# Redesigning a nanobody against a bacterial DeoR-type protein

The target is an HTH deoR-type domain-containing protein from Bacteria. Proteins of this family typically use a helix-turn-helix domain to bind DNA and regulate genes. The binder is a nanobody, a single antibody domain that reaches its target mainly through three loops, CDR1, CDR2 and CDR3.

No laboratory measurement stands behind what follows: the structures and the outcomes are all computed.

Target sequence: MPQSNSLKIDSRRNKILEILYRDGQVRVSQLSELLGATVVTIRNDLNELEKRGYLERVQGGAKQSSKNYHNLFFERCKQENESLKKGIAIATANLIKDGETIFINSGTTTYFTAIQLKQHRNLNIVTNSIYCAMELGDVPAFRVKLLGGDINNQYLFLYGHDCLEQLKRYRADKTILSVSGISCSKTGITTYHPEEAAMDRLMMERSKQTIVVADSTKFGHEGFYHVSQLDNIDMLVTNSNVDKQAAAELDNYGVEVVLC

Starting nanobody: QVQLQESGGGLVQAGGSLRLSCAKSGRKVRINAMGWFRQAPGKEREFVAAIYLFTGRTNYADSVKGRFTILRDKGMNTAYLQMNSLEPEDTAVYYCAAGSLDAEDYGEYKFWGQGTQVTVSS

Computed backbone of the complex, before any changes:
């Protein structure tokens, strides 16, 4: 389907929805300060989002609508930089060998990677992503384990104590991780949710090799929660138009960069 | 190359304390866990304690639970073994190890220190 202005929500309004889904409600004053926009601008954003059915206005803010609880956020994220993500997914799948055990976290780049993994035979997949499990669960030659636990309703990943206890019992040849940000000068790799970070760290710990999949727009960004320093990552798969200086700095941390 | 350097061993009276350090140096490589093992004269090397570096979770041999504490120093690739209430049977060469997915399995560790002597008298 072709994109149009009515189907596309700008960066600020997407951030509003992300915060709303995380917190259940938002205040105009909070959003104005956080996003660096006037209260008039924020009110207009909330009114437009309510008109489109994404939230319910309340006095001084908005709350998550039960009527529109359906997770539209993941589908929109799939469209952001889609061709870059698909290229990365193809390159990442070429790094995987038949018969391997693979941990896969939640994210749209890992989702596209899961699709490309269907080219392989006899993979053992352990994931906390509902989307990846749905995609791979009907592949006859694969064994797919979906880690069970609490569900993050924004990103549809499973997390929590039960997930972590299950994951401790597995080991993998490789972990494939989506991340929210990559920073050479500060925190390494980051994500939006602390429970996601805990799952990611344990996946890294329980595998022989960690492959981060991220398009170039993730460089220089810092998510809310630290996952790991860069020297704990073996490979990064990213698009070829990434800044060459940034790619060279990753090599200094021992990260092999695969450009696609 | 990754190198492990133990320090902090020595002679101590029963009931006393020692703190062992293990510093990782050399090439930056991915290390999932660090552990301490010990070998008393005439005995096999045995597991003492380990820490998983990504999550900070720890594991201890039953013989040292409650007396020993393994710690890590964030960002410095150093593990510590705080040994309290030492007993003569704790006398051994203590070895630091790194690079295993299963921290209790000494056969999986890729890197080993040369060991440091701990002697508990009386």
């Amino acid at each position: 389907m072709p994109q149009s202005n009515s189907l596309k929500i700008d960066s600020r309004r997407n951030k509003i929805l992300e915060i709303l889904y995380r917190d259940g409600q938002v205040r105009v004053s909070q959003l104005s300060e956080l996003l660096g926009a006037t209260v008039v601008t924020i009110r207009n954003d909330l009114n437009e989002l309510e008109k489109r059915g994404y939230l319910e206005r309340v006095q001084g803010g908005a709350k998550q609508s039960s009527k529109n609880y359906h997770n539209l956020f993941f589908e929109r994220c799939k469209q952001e930089n889609e061709s870059l993500k698909k290229g990365i997914a193809i390159a990442t799948a070429n790094l995987i060998k038949d018969g391997e055990t693979i941990f896969i976290n939640s994210g749209t780049t890992t989702y596209f990677t899961a699709i490309q993994l269907k080219q392989h035979r006899n993979l053992n997949i352990v994931t906390n992503s509902i989307y990846c499990a749905m995609e791979l669960g009907d592949v006859p030659a694969f064994r797919v384990k979906l880690l069970g636990g609490d569900i993050n309703n924004q990103y549809l990943f499973l997390y929590g104590h039960d997930c972590l206890e299950q994951l401790k019992r597995y080991r993998a040849d490789k972990t494939i991780l989506s991340v929210s940000g990559i920073s050479c000068s500060k925190t390494g790799i980051t994500t939006y949710h602390p429970e996601e970070a805990a799952m990611d760290r344990l996946m890294m710990e329980r595998s022989k090799q960690t492959i981060v999949v991220a398009d170039s727009t993730k460089f220089g960004h810092e998510g809310f929660y630290h996952v790991s320093q860069l020297d704990n990552i073996d490979m990064l798969v990213t698009n070829s138009n990434v800044d060459k200086q940034a790619a060279a700095e990753l090599d200094n941390y021992g990260v092999e960069v695969v450009l696609c | 190359q990754v190198q492990l350097q133990e320090s902090g061993g020595g002679l101590v009276q029963a009931g006393g304390s020692l703190r062992l350090s293990c510093a990782k140096s050399g090439r930056k490589v991915r290390i999932n866990a660090m552990g301490w093992f010990r070998q008393a004269p005439g005995k096999e090397r045995e597991f003492v304690a380990a820490i998983y570096l990504f999550t900070g979770r720890t594991n201890y041999a039953d013989s040292v639970k409650g007396r020993f504490t393994i710690l890590r120093d964030k960002g410095m690739n150093t593990a510590y073994l705080q040994m309290n209430s030492l007993e003569p049977e704790d006398t051994a060469v203590y070895y630091c190890a790194a690079g295993s997915l299963d921290a209790e399995d000494y056969g999986e560790y890729k890197f080993w220190g040369q060991g440091t002597q701990v002697t508990v008298s009386s």

Residues are numbered sequentially along each chain. The site lies well past the target's N-terminal region. Its helices contribute Lys168, Arg201, Leu202, Met204, Glu205 and Arg206, a strand adds Thr210, and loops supply Arg171, Ser207, Lys208, Asp231, Asn232 and Asp234. It is a largely basic surface, with Glu205 and two aspartates as acidic spots.

In the starting model, the binder answers that pattern. Its Arg30 and Arg57 pair with the target's Asp234 and Glu205, while its Asp102 and Glu108 face the target's arginines. Leu101, Phe54 and Tyr52 add packing. This starting design is the first baseline, and each candidate is compared with the best design so far.

## 1. Histidine in place of Asn32

Q: The binder's Asn32, in CDR1, uses its side chain to hydrogen-bond to the backbone of the target's Glu205 and Ser207. Can histidine do this job?

A: Predicted affinity drops sharply, and the baseline stays as it is. The model finds no reliable placement for the candidate, so the new contacts can't be read. One inference is that histidine's larger ring doesn't fit easily here while the neighbouring loops keep their starting sequence.

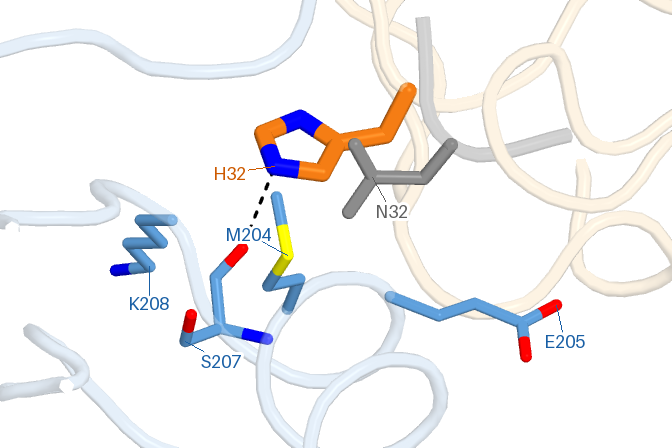
Histidine (orange) in place of the binder's Asn32 (gray), near the target's Met204, Glu205, Ser207 and Lys208 (blue). Dashes in these pictures mark polar contacts in a single prediction; the discussion ignores those that don't recur across predictions.

## 2. Glutamate in place of Asp102

Q: Asp102, in the binder's CDR3, forms salt bridges with the target's Arg171 and Arg206. What if glutamate keeps the charge on a longer side chain?

A: This is a large predicted loss, and the substitution is not kept. With no trustworthy pose, its contacts remain unknown. Since the charge is unchanged, the extra length is the likelier problem, at least in this baseline.

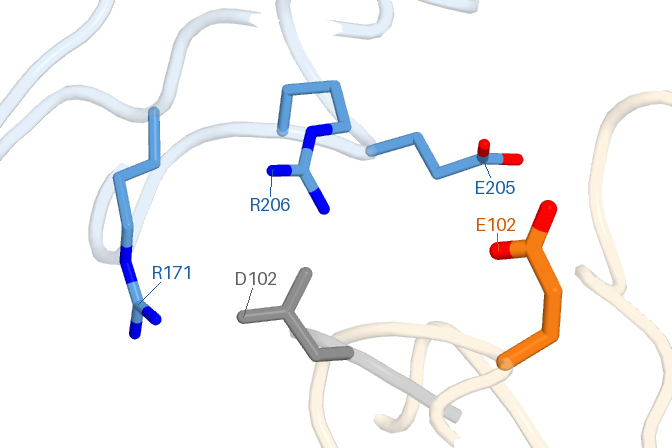
Glutamate in place of the binder's Asp102, laid onto the earlier design's pose, with the target's Arg171, Glu205 and Arg206.

## 3. Isoleucine, alanine and asparagine in place of Lys28, Asn32 and Tyr52

Q: Three substitutions arrive together. Lys28 packs against the target's Asp231 and forms a salt bridge with it, Asn32 hydrogen-bonds to the backbone of Glu205 and Ser207, and Tyr52 rests on Glu205. How does the binder fare with isoleucine, alanine and asparagine in their places?

A: Far worse, according to the prediction, so the baseline is unchanged. The modelled complex is too uncertain to show what the new residues touch. Isoleucine can't pair with Asp231 and alanine can't replace Asn32's side-chain hydrogen bonds. Either loss may contribute, but the trial can't separate the three.

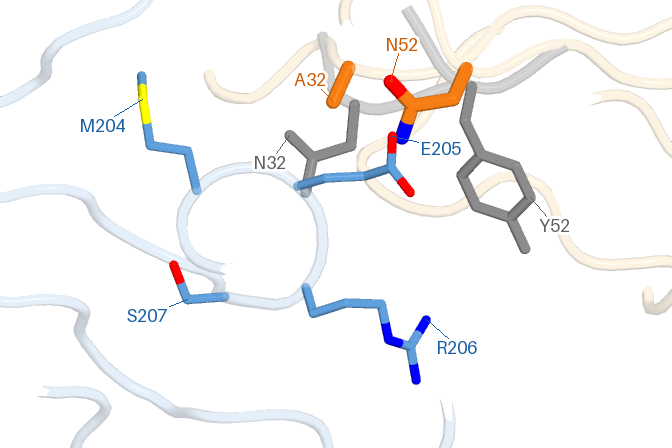
Alanine in place of the binder's Asn32 and asparagine in place of Tyr52, laid onto the earlier design's pose, near the target's Met204, Glu205, Arg206 and Ser207.

## 4. Histidine, isoleucine and isoleucine in place of Asn32, Phe54 and Leu101

Q: Histidine returns at position 32, where Asn32 bonds to the backbone of the target's Glu205 and Ser207. Isoleucine replaces Phe54, which packs on Met204, Glu205 and Asn232, and also Leu101, which packs on Arg171, Arg206, Ser207 and Lys208 while its backbone hydrogen-bonds to Arg206. What does the trio do?

A: There is a clear predicted gain, and this candidate becomes the baseline. His32 now packs on Glu205 and Lys208 and keeps a side-chain hydrogen bond to the backbone of Ser207. Ile54 touches Arg201, Met204 and Asn232. Ile101 keeps its backbone bond and its packing, except on Ser207. Elsewhere, Arg30 and Thr55 lose some contacts, so the contact list doesn't explain the gain. The compact isoleucines may make room for histidine, but no single substitution can take the credit.

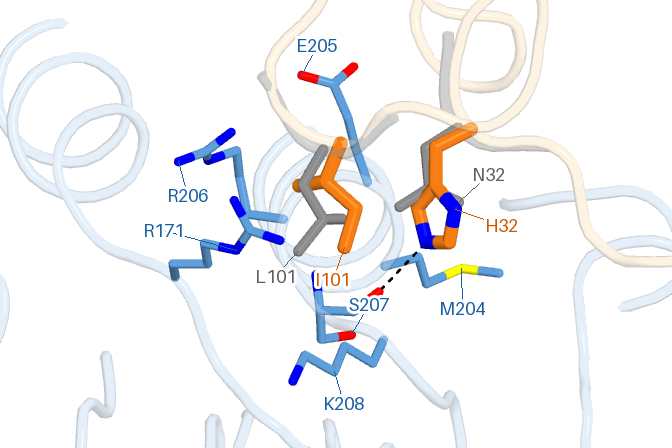
Isoleucine in place of the binder's Leu101 and histidine in place of Asn32, near the target's Arg171, Met204, Glu205, Arg206, Ser207 and Lys208.

## 5. Proline in place of Thr55

Q: Thr55, in CDR2, packs on the target's Arg201 and Glu205, and its side chain hydrogen-bonds to Glu205. Will proline serve there?

A: Predicted affinity falls steeply, and Thr55 stays. The model can't place this candidate with confidence. Proline has no hydroxyl to offer Glu205 and it stiffens the backbone, so either change could plausibly be the cause.

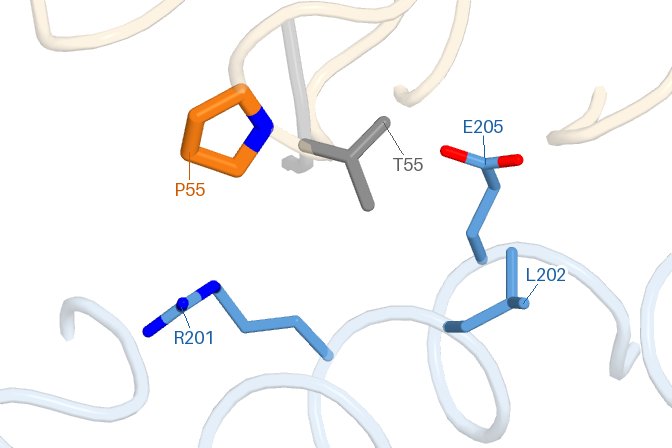
Proline in place of the binder's Thr55, laid onto the earlier design's pose, with the target's Arg201, Leu202 and Glu205.

## 6. Lysine in place of Arg57

Q: Arg57, in CDR2, forms a salt bridge with the target's Glu205 and packs on Lys168, even though that residue is also positive. Is lysine an equal substitute?

A: Not in this model, which shows a plain predicted loss. The baseline keeps Arg57. Lys57 holds no steady contact with the target, although Ile54 and the backbone of Thr55 pick up new ones with Glu205. Both residues are positively charged, so charge alone is not enough. Arginine's broader end group probably suits this spot better.

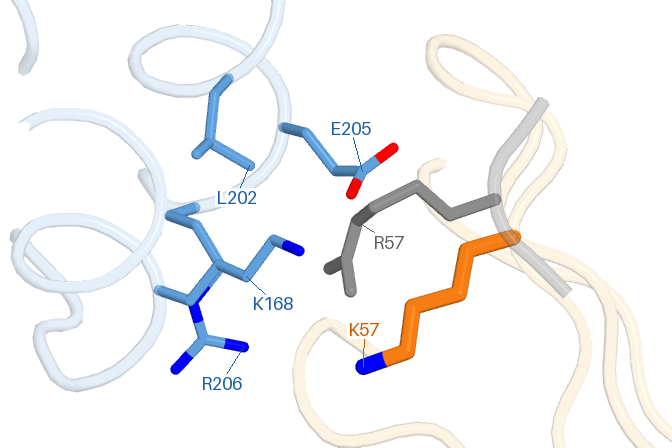
Lysine in place of the binder's Arg57, near the target's Lys168, Leu202, Glu205 and Arg206.

## 7. Glycine in place of Ser100

Q: Ser100 sits in CDR3 just before Ile101 and has no steady contact with the target. Does it matter if glycine takes its place?

A: It does: predicted affinity increases, and glycine joins the baseline. Gly100 touches nothing on the target either. Ile101 regains packing on Ser207, while Arg30 loses a hydrogen bond to Thr210 and His32 loses its packing on Lys208. These mixed changes don't settle the cause. Glycine's flexibility may help the loop settle, but that is only an inference.

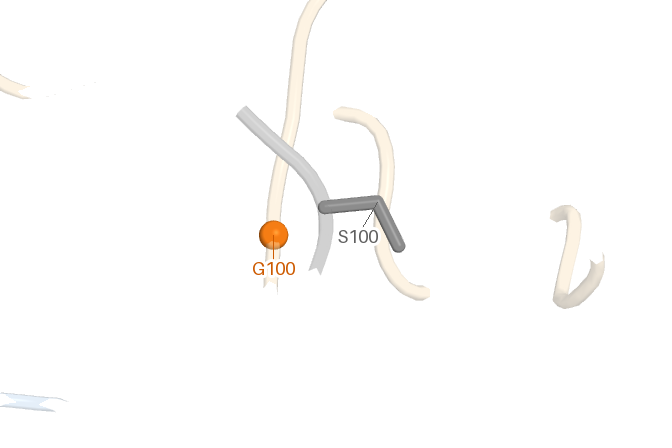
Glycine in place of the binder's Ser100, with no target residue close enough to be drawn.

## 8. Tryptophan, arginine and serine in place of His32, Tyr52 and Asp102

Q: His32 packs on the target's Glu205 and hydrogen-bonds to the backbone of Ser207. Tyr52 also packs on Glu205, and Asp102 pairs with Arg171 and Arg206. What follows when tryptophan, arginine and serine replace them?

A: A severe predicted loss, which leaves the baseline untouched. No dependable pose emerges, so the new contacts are unknown. Serine has no charge to pair with the two arginines, which probably hurts, though the other substitutions may hurt as well.

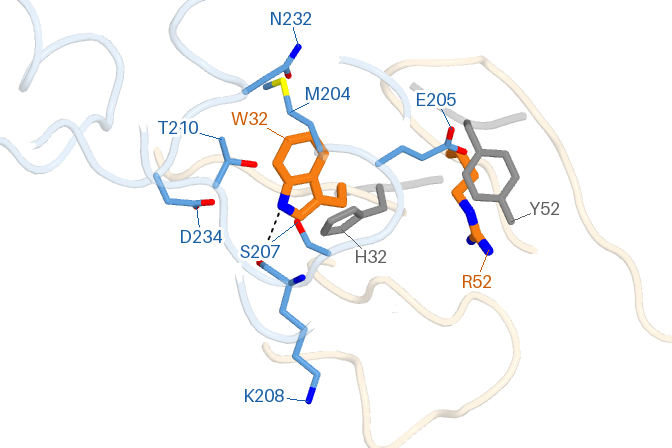
Tryptophan in place of the binder's His32 and arginine in place of Tyr52, near the target's Met204, Glu205, Ser207, Lys208, Thr210, Asn232 and Asp234.

## 9. Phenylalanine, threonine and arginine in place of Tyr52, Ile54 and Glu108

Q: Here Tyr52 packs on the target's Glu205, Ile54 packs on Arg201, Met204 and Asn232, and Glu108, in CDR3, forms a salt bridge with Arg171. Can phenylalanine, threonine and arginine take over?

A: The prediction is strongly unfavourable, and none of the three is carried forward. Again the binding pose can't be trusted. Arginine at position 108 would set positive charge against the positive Arg171, a likely penalty. The shares of the other two substitutions can't be told apart from it.

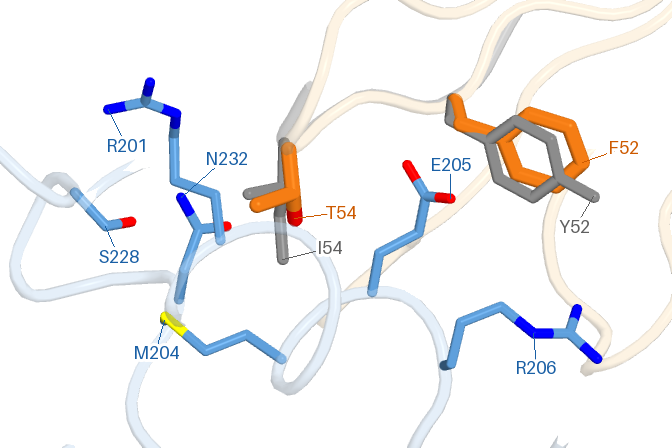
Threonine in place of the binder's Ile54 and phenylalanine in place of Tyr52, laid onto the earlier design's pose, with the target's Arg201, Met204, Glu205, Arg206, Ser228 and Asn232.

## 10. Glutamate in place of Asp102, in the newer baseline

Q: Asp102 still bridges the target's Arg171 and Arg206, but the loops around it have changed since glutamate was first tried. Is the result the same?

A: This time the predicted affinity hardly moves, and the baseline keeps aspartate. Glu102 pairs with Arg206 but no longer with Arg171, while His32 regains packing on Lys208. The retained negative charge probably explains why the substitution is tolerated. The contrast with the earlier attempt suggests that its effect depends on the surrounding sequence.

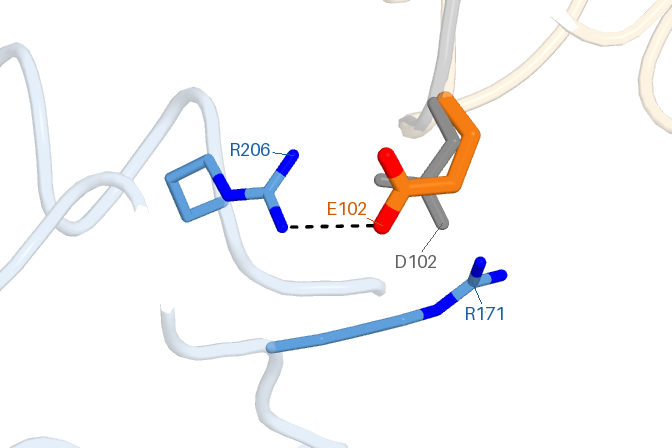
Glutamate in place of the binder's Asp102 in the newer baseline, with the target's Arg171 and Arg206.

## 11. Histidine in place of Ile101

Q: Ile101 packs on the target's Arg171, Arg206, Ser207 and Lys208, and its backbone hydrogen-bonds to Arg206. How does histidine compare?

A: Much worse, by prediction, so Ile101 remains. His101 packs only on Lys208 and hydrogen-bonds to the backbone of Ser207. The contacts with both arginines are gone, and Asp102 loses its salt bridge with Arg206. A polar ring seems a poor replacement for a greasy side chain here.

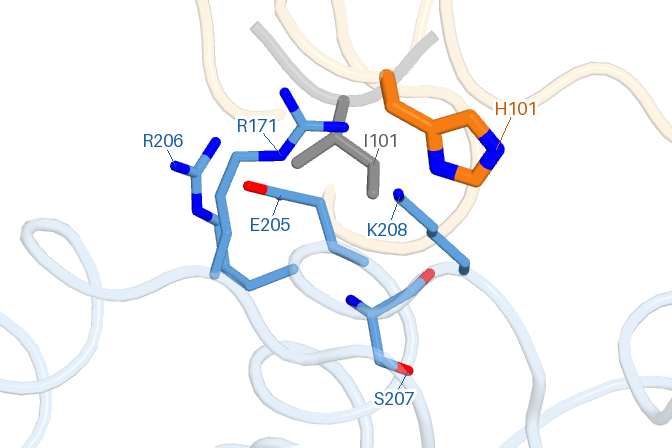
Histidine in place of the binder's Ile101, near the target's Arg171, Glu205, Arg206, Ser207 and Lys208.

## 12. Tryptophan in place of Ile101

Q: The same Ile101, with the same packing and backbone bond, now gives way to a large and greasy residue. Does tryptophan make more of this surface?

A: No; the model expects a large loss, and the baseline stands. Trp101 packs on the same target residues, and Arg30 gains a hydrogen bond to Thr210. However, the backbone bond to Arg206 disappears, as does Asp102's salt bridge with that arginine. Tryptophan's bulk may push the loop out of place.

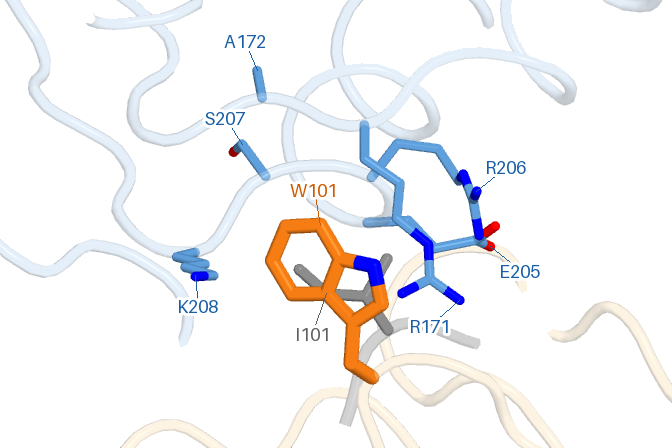
Tryptophan in place of the binder's Ile101, near the target's Arg171, Ala172, Glu205, Arg206, Ser207 and Lys208.

## 13. Tyrosine in place of Asp102

Q: Asp102 pairs with the target's Arg171 and Arg206 through its charge. Could tyrosine hold them by packing instead?

A: Only partly. Predicted affinity decreases, though less drastically than with either substitution at Ile101, and aspartate stays. Tyr102 does pack on both arginines and hydrogen-bonds to the backbone of Arg206. Ile101, however, loses its contacts with those arginines. New contacts from Arg30, Tyr52 and Glu104 don't make up the difference. The missing negative charge is a likely reason.

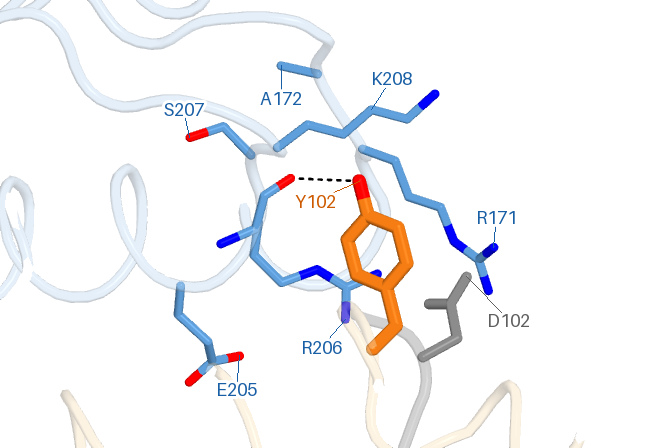
Tyrosine in place of the binder's Asp102, near the target's Arg171, Ala172, Glu205, Arg206, Ser207 and Lys208.

## 14. Arginine in place of Lys28

Q: Lys28, in CDR1, packs on the target's Asp231 and forms a salt bridge with it. Is arginine any different?

A: Barely, as far as the prediction can tell, and the baseline keeps lysine. Arg28 preserves both interactions and also reaches Tyr253. A positive charge opposite Asp231 is present either way, which fits the flat result.

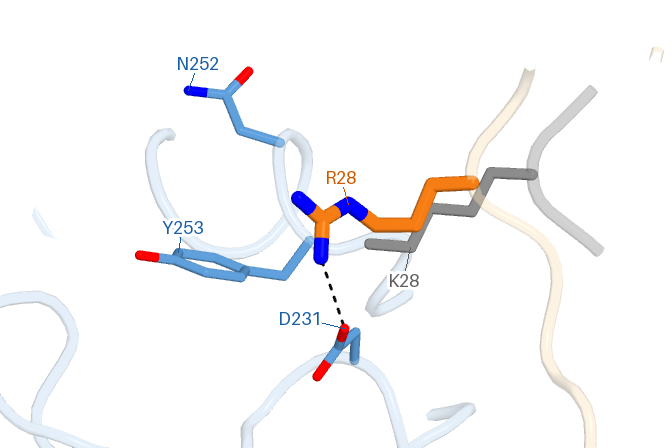
Arginine in place of the binder's Lys28, near the target's Asp231, Asn252 and Tyr253.

## 15. Histidine in place of Tyr52

Q: Tyr52, in CDR2, packs on the target's Glu205. Can histidine, a smaller ring, stand in for it?

A: The predicted loss is large, and tyrosine stays. His52 still packs on Glu205, so the contacts don't explain the size of the drop. Tyrosine's larger aromatic surface may matter, but that remains a guess.

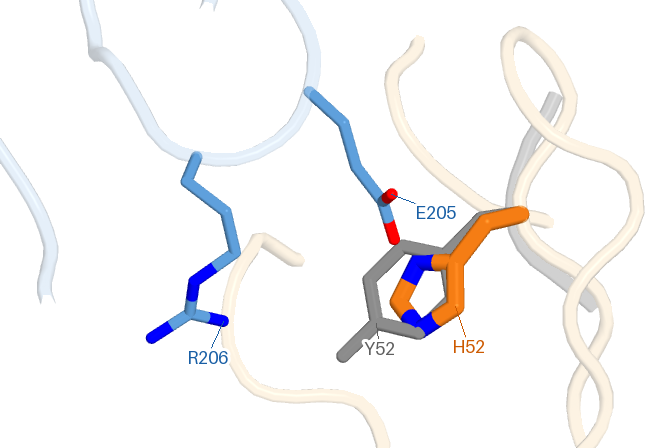
Histidine in place of the binder's Tyr52, with the target's Glu205 and Arg206.

## 16. Valine in place of Ala103

Q: Ala103 follows Asp102 in CDR3 and has no steady contact with the target. What does the slightly larger valine do?

A: Predicted affinity increases, and valine enters the baseline. Val103 doesn't touch the target either; the one recorded change is that His32 packs on Lys208 again. That hardly accounts for the gain. Valine's branched side chain may steady the loop, though the contacts can't confirm it.

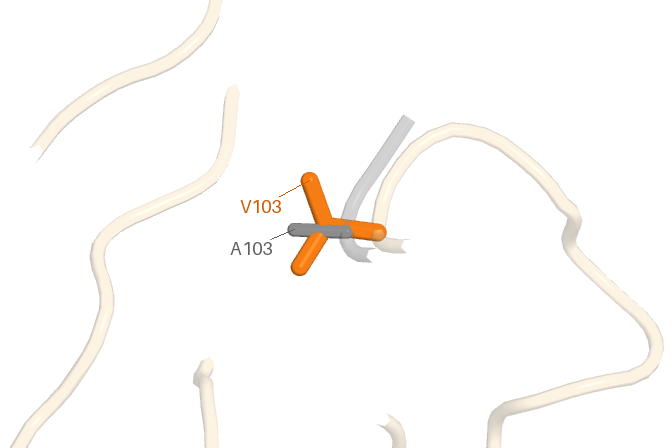
Valine in place of the binder's Ala103, with no target residue close enough to be drawn.

## The final design

The last baseline is the best design overall, with a large predicted gain over the start. It carries His32, Ile54, Gly100, Ile101 and Val103.

Final nanobody: QVQLQESGGGLVQAGGSLRLSCAKSGRKVRIHAMGWFRQAPGKEREFVAAIYLITGRTNYADSVKGRFTILRDKGMNTAYLQMNSLEPEDTAVYYCAAGGIDVEDYGEYKFWGQGTQVTVSS

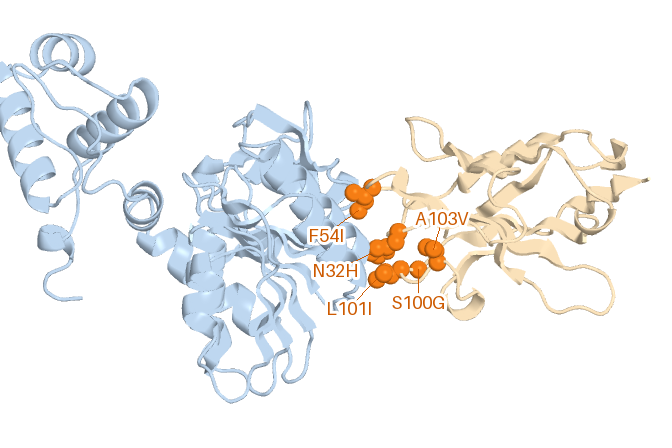
The whole final complex, with the target in pale blue, the binder in pale orange and the side chains that differ from the start as orange spheres.

## What this target wants from a binder

The predictions favor a binder that matches the target's charges and fills the space between them with side chains of moderate size. In CDR3, position 101 wants a compact, greasy residue such as isoleucine: histidine and tryptophan both fare far worse. Position 102 wants a negative charge facing Arg171 and Arg206. Aspartate is the safer choice, since glutamate is tolerated only in the later baseline. Glu108 plausibly does similar work opposite Arg171, but it was never tested alone.

In CDR2, arginine at position 57 suits Glu205 better than lysine does. Thr55 should stay, and proline should be avoided there. Tyr52 is also worth keeping, although its contacts don't show why. Isoleucine at position 54 belongs to a successful combination, so its own value is unproven.

In CDR1, position 28 accepts either lysine or arginine opposite Asp231. Arg30, which pairs with Asp234, was never varied. Histidine at position 32 works alongside the two isoleucines but not alone in the starting design, so it should be judged in context.

Finally, Gly100 and Val103 improve the prediction without touching the target. Loop residues beside the contacts deserve attention too.